# A three-helix minibinder on the strand edges of a TNase-like domain

The binder covers a patch of exposed strands and loops on a TNase-like domain-containing protein from Brachybacterium. Small, nonpolar stretches of strand lie open there, ringed by acidic side chains. The sequence shown may be one domain of the protein.

Target: MAIAPLRALLTLAAFAPLTVACTPLAPTEATTDTAAVDYVLDGDTIEVTDSEGENKRVRLLGINTPELPHDDEPGQCGGEAAAEQLRALLPEGTAIELISDPQADDEDRYGRLLRYVELEDGTDTGAALIAAGYAYAWAPSSEPAPTRTADYEAATATARDAGAGSWRACPDLDQSK

Binder, 63 residues, as the first parent sequence: GLTAEEYPRLLFRLQKRAKNDPRGLEPFRRAIEEAKAAGLSSKNVDFYMQVFERLKEKYAAQQ

Co-folded model of the target and the binder:
Amino acid sequence: MAIAPLRALLTLAAFAPLTVACTPLAPTEATTDTAAVDYVLDGDTIEVTDSEGENKRVRLLGINTPELPHDDEPGQCGGEAAAEQLRALLPEGTAIELISDPQADDEDRYGRLLRYVELEDGTDTGAALIAAGYAYAWAPSSEPAPTRTADYEAATATARDAGAGSWRACPDLDQSK
Amino acid sequence: GLTAEEYPRLLFRLQKRAKNDPRGLEPFRRAIEEAKAAGLSSKNVDFYMQVFERLKEKYAAQQ
Repeated sequence: MAIAPLRALLTLAAFAPLTVACTPLAPTEATTDTAAVDYVLDGDTIEVTDSEGENKRVRLLGINTPELPHDDEPGQCGGEAAAEQLRALLPEGTAIELISDPQADDEDRYGRLLRYVELEDGTDTGAALIAAGYAYAWAPSSEPAPTRTADYEAATATARDAGAGSWRACPDLDQSK
Repeated sequence: GLTAEEYPRLLFRLQKRAKNDPRGLEPFRRAIEEAKAAGLSSKNVDFYMQVFERLKEKYAAQQ
């Protein structure tokens, strides 16, 4: 009695390459980095040295201040006062925290870092300028607003209604270009 | 001696010197140690020490 072994049918499975769809993940959390102030350029812009020793320009996120004079253009009402107030908060060499916002770009089209700037004690310098009447809330109209915008808008209204800082002399503070 | 509040301006000047000349590294390091002794916060001291170490590494790589 001879039992012939059943030959299993070998199916040649084609080796399909494994395709891994990698979608780049956008940052979902704020970053915080220490830097030192080199100097204040105007009421919403500073230059810093980062932890690598590199110079960076930082645009204070979520606020705007009147322009300083440059080239042939005269400054706007309140621009020098805003710059002076920011210099008082940020003396040269002051260590600060640069805080990004996941709802905003990391840099603007000029290559400036878009950051909230906080003192070591937690003071939000943009909020302080608004409360003192030297800055106002500002955000691009076509994007989700930066996370602190609602608080900045409320602080702007309070400072304006009180005539704080530059508001009395510069009633069009929030219409700076 | 300077107070802790006065050291940031000195550290700014010495950092700037050290960024342009390796002979500025040791005065910068000493000023960071003095600032620590005067009560500058550990966060600020650690930041400046990190900058110092990065500058030292850059100069060593040029040798």

On the target, A35, A36, G93 and A95 offer flat, nonpolar ground, while D38, E52, E54, E92, E97 and E120 supply negative charge. On the binder, helix 1 brings P8, F12, Q15 and K19; the loop brings S41; helix 3 brings K43, N44, F47, Y48, Q50, V51, R54 and K58. The binding labels rest on interface scores from predicted structures, so poses and outcomes alike are computed, not measured. Each mutant is compared with the parent sequence, the best design so far, and replaces it only if predicted to be better.

Mutant 1. R54I in the binder is predicted to weaken binding to the target strongly, so the parent sequence stays. R54, on helix 3, lies against the target's E52 and forms a salt bridge with it. Isoleucine has no charge to offer E52, which probably matters here, although the model settles on no reliable pose for I54.

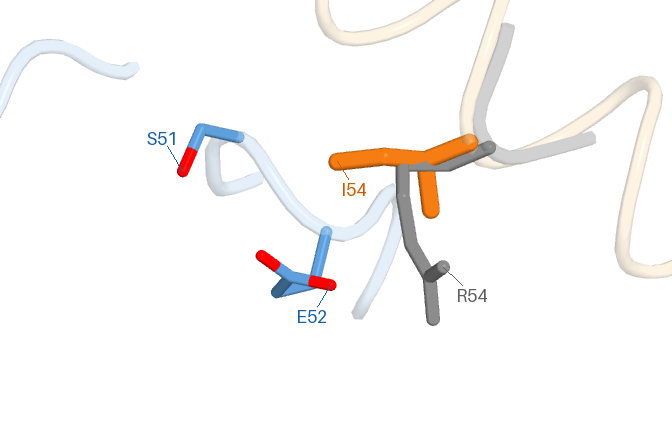
The R54I swap laid onto the parent's pose, with the old side chain in gray, the new one in orange and target residues S51 and E52 in blue. These views use one predicted model apiece and draw its polar contacts as dashes; the discussion ignores those that don't recur across predictions.

Mutant 2. In the presence of Y48T, predicted binding to the target appears greatly diminished, and the parent sequence is kept. The binder's Y48, on helix 3, rests on A36 of the target and hydrogen-bonds to the backbone of G93. Threonine keeps a hydroxyl but loses the aromatic ring, so it likely cannot cover the same ground. Its own contacts are not reliably modelled.

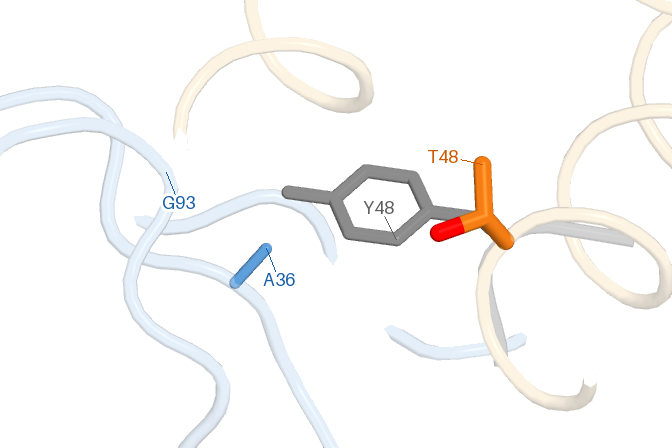
The Y48T swap beside target residues A36 and G93.

Mutant 3. In silico, the Q50F variant's affinity declines sharply relative to the parent sequence, which carries on unchanged. Q50 sits on helix 3 and touches the target's S51. Phenylalanine is larger and nonpolar, perhaps a poor partner for a small polar serine. With no dependable placement for F50, the contacts cannot settle the reason.

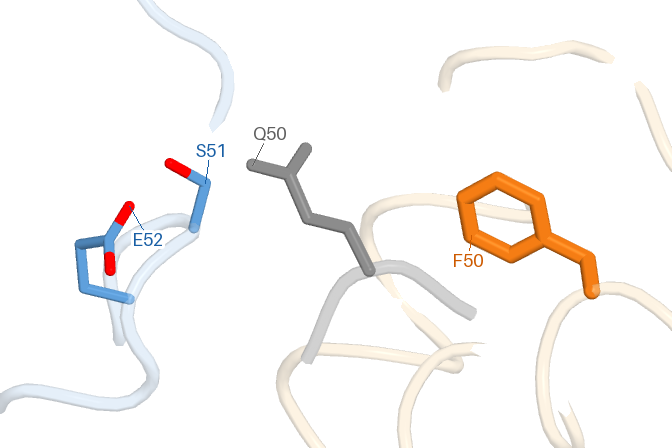
The Q50F swap laid onto the parent's pose, near target residues S51 and E52.

Mutant 4. P8Y in the binder is predicted to weaken binding to the target by a large margin; the parent sequence remains. P8, near the start of helix 1, makes a compact nonpolar contact with G93 of the target. Tyrosine is much bulkier, and may not fit where proline did. The model is too unsure of Y8's position to show what replaces that contact.

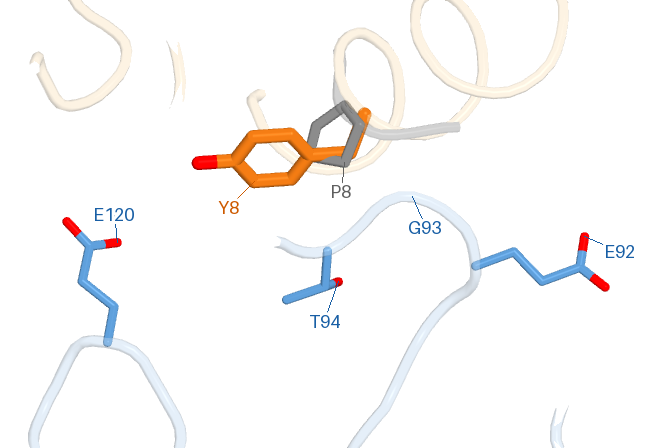
The P8Y swap with target residues E92, G93, T94 and E120.

Mutant 5. In the presence of F47K, predicted binding to the target appears greatly diminished, and the swap is not carried forward. F47, on helix 3, spreads over the target's T34, A35, A36, D50 and S51, the broadest contact of the parent's interface. Lysine trades an aromatic ring for a charged chain, a likely mismatch for the alanines. No trustworthy pose emerges for K47.

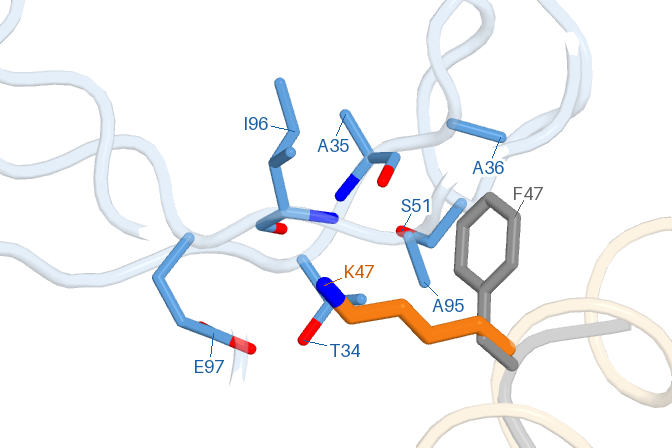
The F47K swap laid onto the parent's pose, among target residues T34, A35, A36, S51, A95, I96 and E97.

Mutant 6. In silico, the R23A variant's affinity improves over the parent sequence, and A23 is carried forward. Position 23 is on helix 2 and has no steady contact with the target before or after. The changes lie elsewhere: F12 gains contact with the target's A36, V37 and T49, while Q15 loses its contact and hydrogen bond with T49, and K19 its hydrogen bond to T49. These shifts accompany the gain but do not explain how a distant residue produces it.

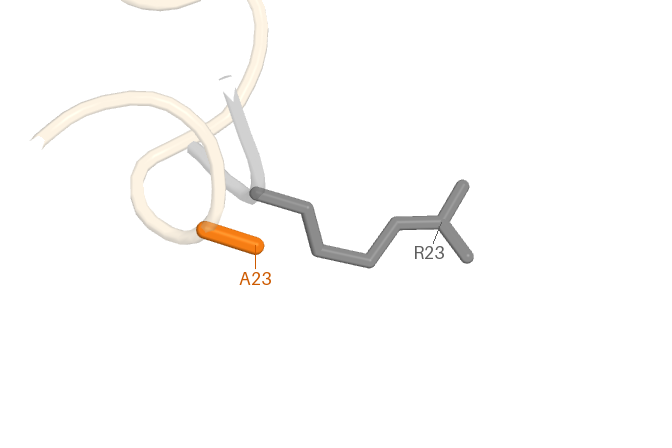
The R23A swap on helix 2, where no target residue is close enough to be drawn.

Mutant 7. S41Y in the binder is predicted to weaken binding to the target, so the parent with A23 stays. S41, in the loop before helix 3, hydrogen-bonds to the target's E120. Y41 still lies against E120, but the hydrogen bond is gone. Losing that polar link to a charged residue is a plausible cost.

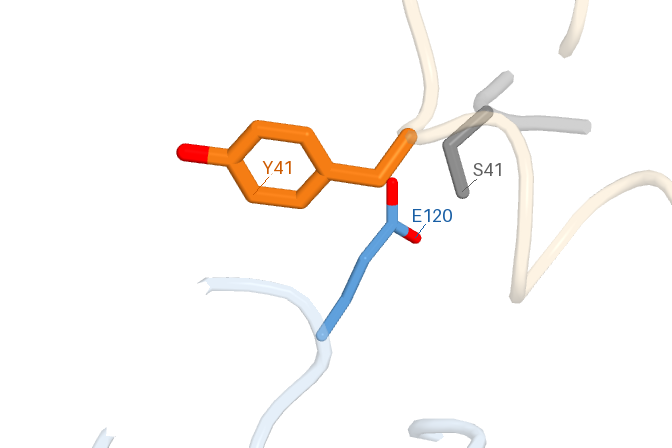
The S41Y swap facing target residue E120.

Mutant 8. In the presence of F12M, predicted binding to the target appears enhanced, and M12 joins A23 in the parent sequence. F12, on helix 1, touches the target's A36, V37, D38, T49, E92 and G93. M12 keeps A36, D38, E92 and G93 but gives up V37 and T49, and Q15 regains a hydrogen bond to T49. Methionine is still nonpolar, and perhaps its slimmer chain leaves T49 freer for Q15.

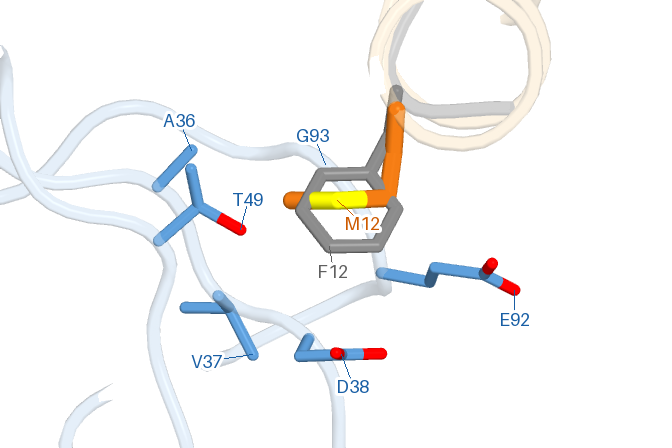
The F12M swap among target residues A36, V37, D38, T49, E92 and G93.

Mutant 9. In silico, the P8L variant's affinity declines sharply relative to the parent sequence, which is retained. L8 actually touches more of the target than P8 does, reaching T94 as well as G93, and F47 gains A95. Yet R9 and R13, both on helix 1, lose their salt bridges with the target's E92, and M12 loses A36. The lost charge pairing probably outweighs the added nonpolar contact.

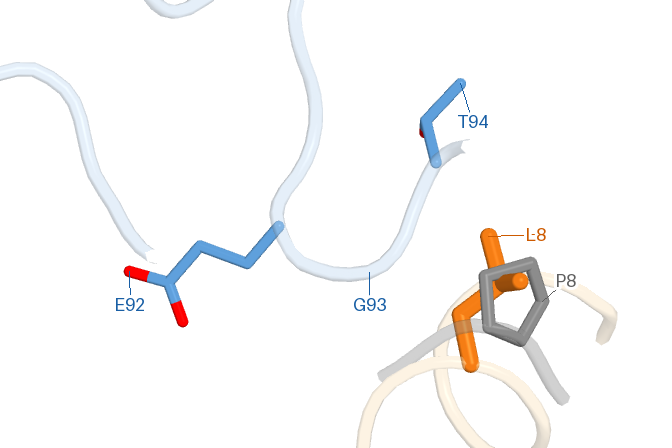
The P8L swap near target residues E92, G93 and T94.

Mutant 10. R54K in the binder is predicted to leave binding to the target about as it is, and the parent sequence is not replaced. K54 lies against the target's E52 and keeps a salt bridge with it, just as R54 does. Both side chains are long and positively charged, which likely accounts for the even result and contrasts with the uncharged isoleucine tried earlier.

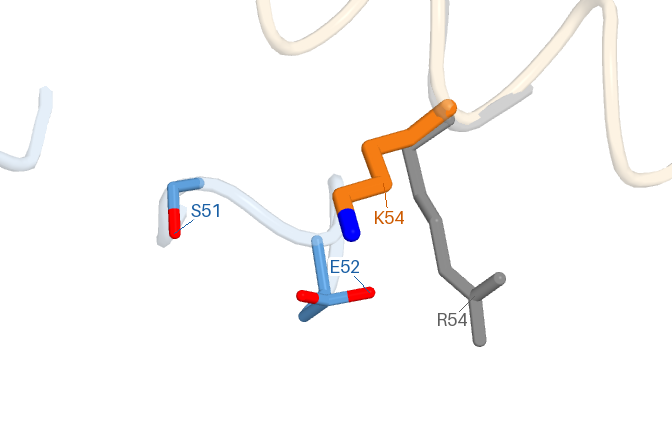
The R54K swap beside target residues S51 and E52.

Mutant 11. In the presence of S41A, predicted binding to the target appears greatly diminished, so S41 stays. Alanine cannot make the side-chain hydrogen bond that serine forms with the target's E120, and A41 is left with only a faint contact there. M12 also loses A36, and R13 its salt bridge with E92. The missing hydroxyl is a likely contributor, though these other losses may share the blame.

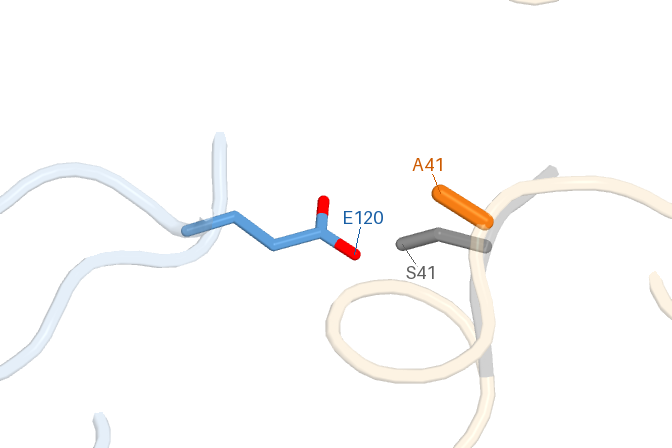
The S41A swap at target residue E120.

Mutant 12. In silico, the K16A variant's affinity falls far below that of the parent sequence, and K16 is kept. In the parent, K16 on helix 1 forms a salt bridge with the target's D38. A16 has no steady contact at all. R13 loses its salt bridge with E92, and K43 its contact with E97. Removing a positive charge that faces an acid is the simplest reading.

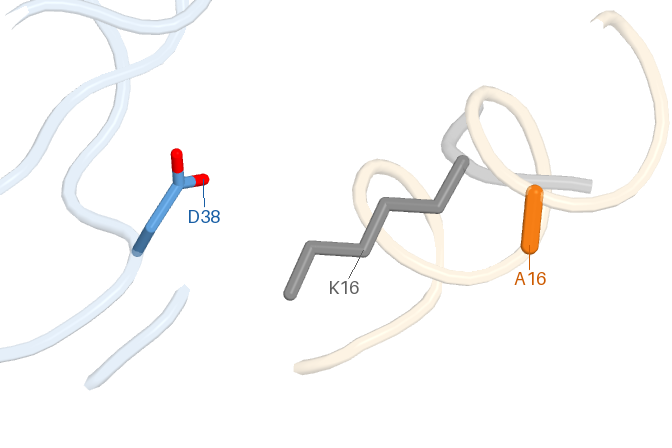
The K16A swap opposite target residue D38.

Mutant 13. K16G in the binder is predicted to weaken binding to the target greatly, leaving the parent sequence in place. Glycine, like alanine, cannot pair with the target's D38, and G16 makes no steady contact. R13 again loses its salt bridge with E92, and this time Q15 loses its hydrogen bond to T49. Two different uncharged replacements thus share a poor outcome, which fits a need for charge here.

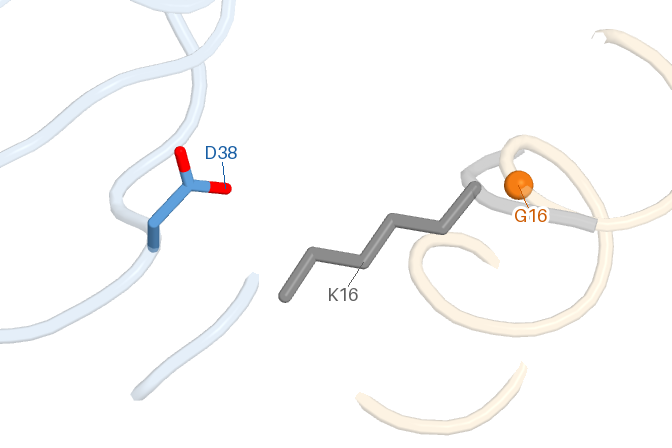
The K16G swap opposite target residue D38.

Mutant 14. In the presence of Q15M, predicted binding to the target appears essentially unaffected, and the parent keeps Q15. On helix 1, Q15 hydrogen-bonds to the target's T49; M15 lies against T49 instead. Threonine has both a hydroxyl and a methyl group, so it can plausibly accept either a polar or a nonpolar partner.

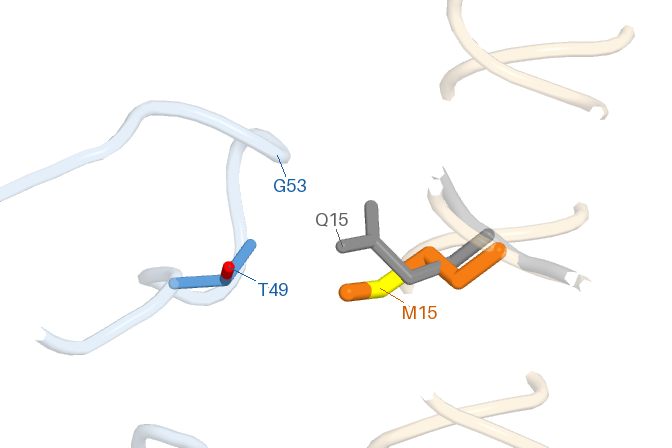
The Q15M swap near target residues T49 and G53.

Mutant 15. In silico, the N44D variant's affinity declines sharply relative to the parent sequence, which keeps N44. That residue, on helix 3, rests on the target's A95 and hydrogen-bonds to its backbone. Aspartate is similar in size but negatively charged, and probably unwelcome near the acidic E120. D44 has no clear modelled placement, so this remains a chemical argument.

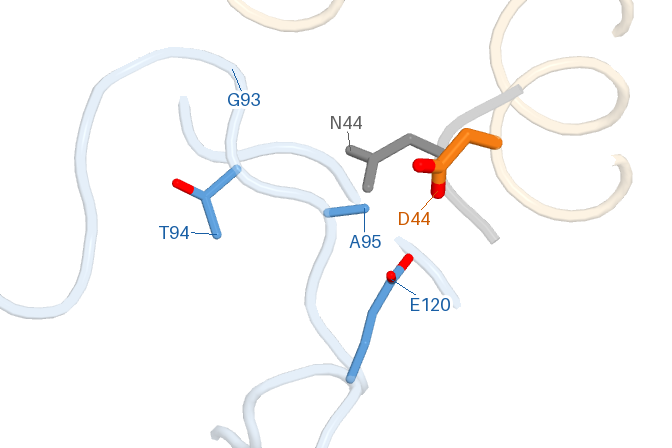
The N44D swap among target residues G93, T94, A95 and E120.

Mutant 16. R9M in the binder is predicted to weaken binding to the target strongly, and R9 stays in the parent. R9, on helix 1, lies along the target's E92 and forms a salt bridge with it. M9 manages only slight contact with E92 and G93, and K43 loses its contact with E97. Methionine has length but no charge, a likely reason for the drop.

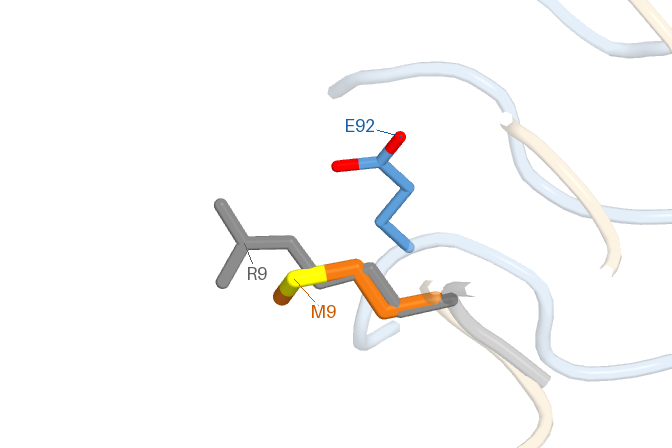
The R9M swap at target residue E92.

Mutant 17. In the presence of N44H, predicted binding to the target appears enhanced, and H44 enters the parent sequence. H44 keeps the hydrogen bond to the backbone of the target's A95 and the contact with A95 itself, and adds T94. The larger aromatic ring plausibly covers more surface while preserving the polar link.

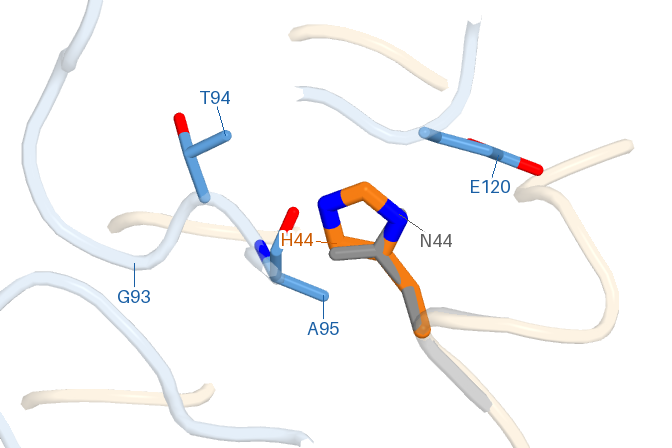
The N44H swap among target residues G93, T94, A95 and E120.

The best design overall carries R23A, F12M and N44H, and is predicted to bind far better than the starting sequence.

Final binder: GLTAEEYPRLLMRLQKRAKNDPAGLEPFRRAIEEAKAAGLSSKHVDFYMQVFERLKEKYAAQQ

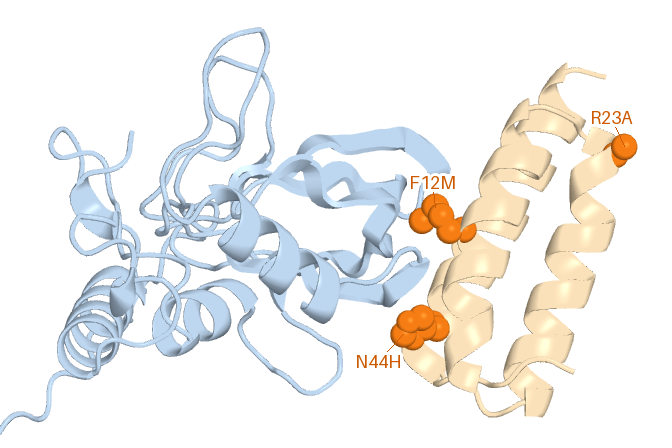
The whole complex, target in pale blue and binder in pale orange, with the side chains that differ from the start as orange spheres.

What this target wants from a binder, as far as the predictions go, is positive charge around a nonpolar center. They favor arginine at 9 to meet E92, lysine at 16 to meet D38, and either arginine or lysine at 54 to meet E52; the uncharged swaps tried at these positions all fare much worse. In the center, they favor aromatic F47 and Y48 over the lysine and threonine tried there, and methionine over phenylalanine at 12. Position 44 suits a side chain that reaches the backbone of A95, histidine ahead of asparagine, and not the acidic aspartate.

Small residues matter at the edges. Proline at 8 is favored over both larger replacements, and serine at 41 over both alanine and tyrosine, probably for its hydrogen bond to E120. Position 15 tolerates glutamine or methionine, while phenylalanine at 50 is best avoided. Alanine at 23 helps for reasons the contacts leave open. K43 and K58 also pair with acids in the final model, but neither was varied, so their importance is only inferred.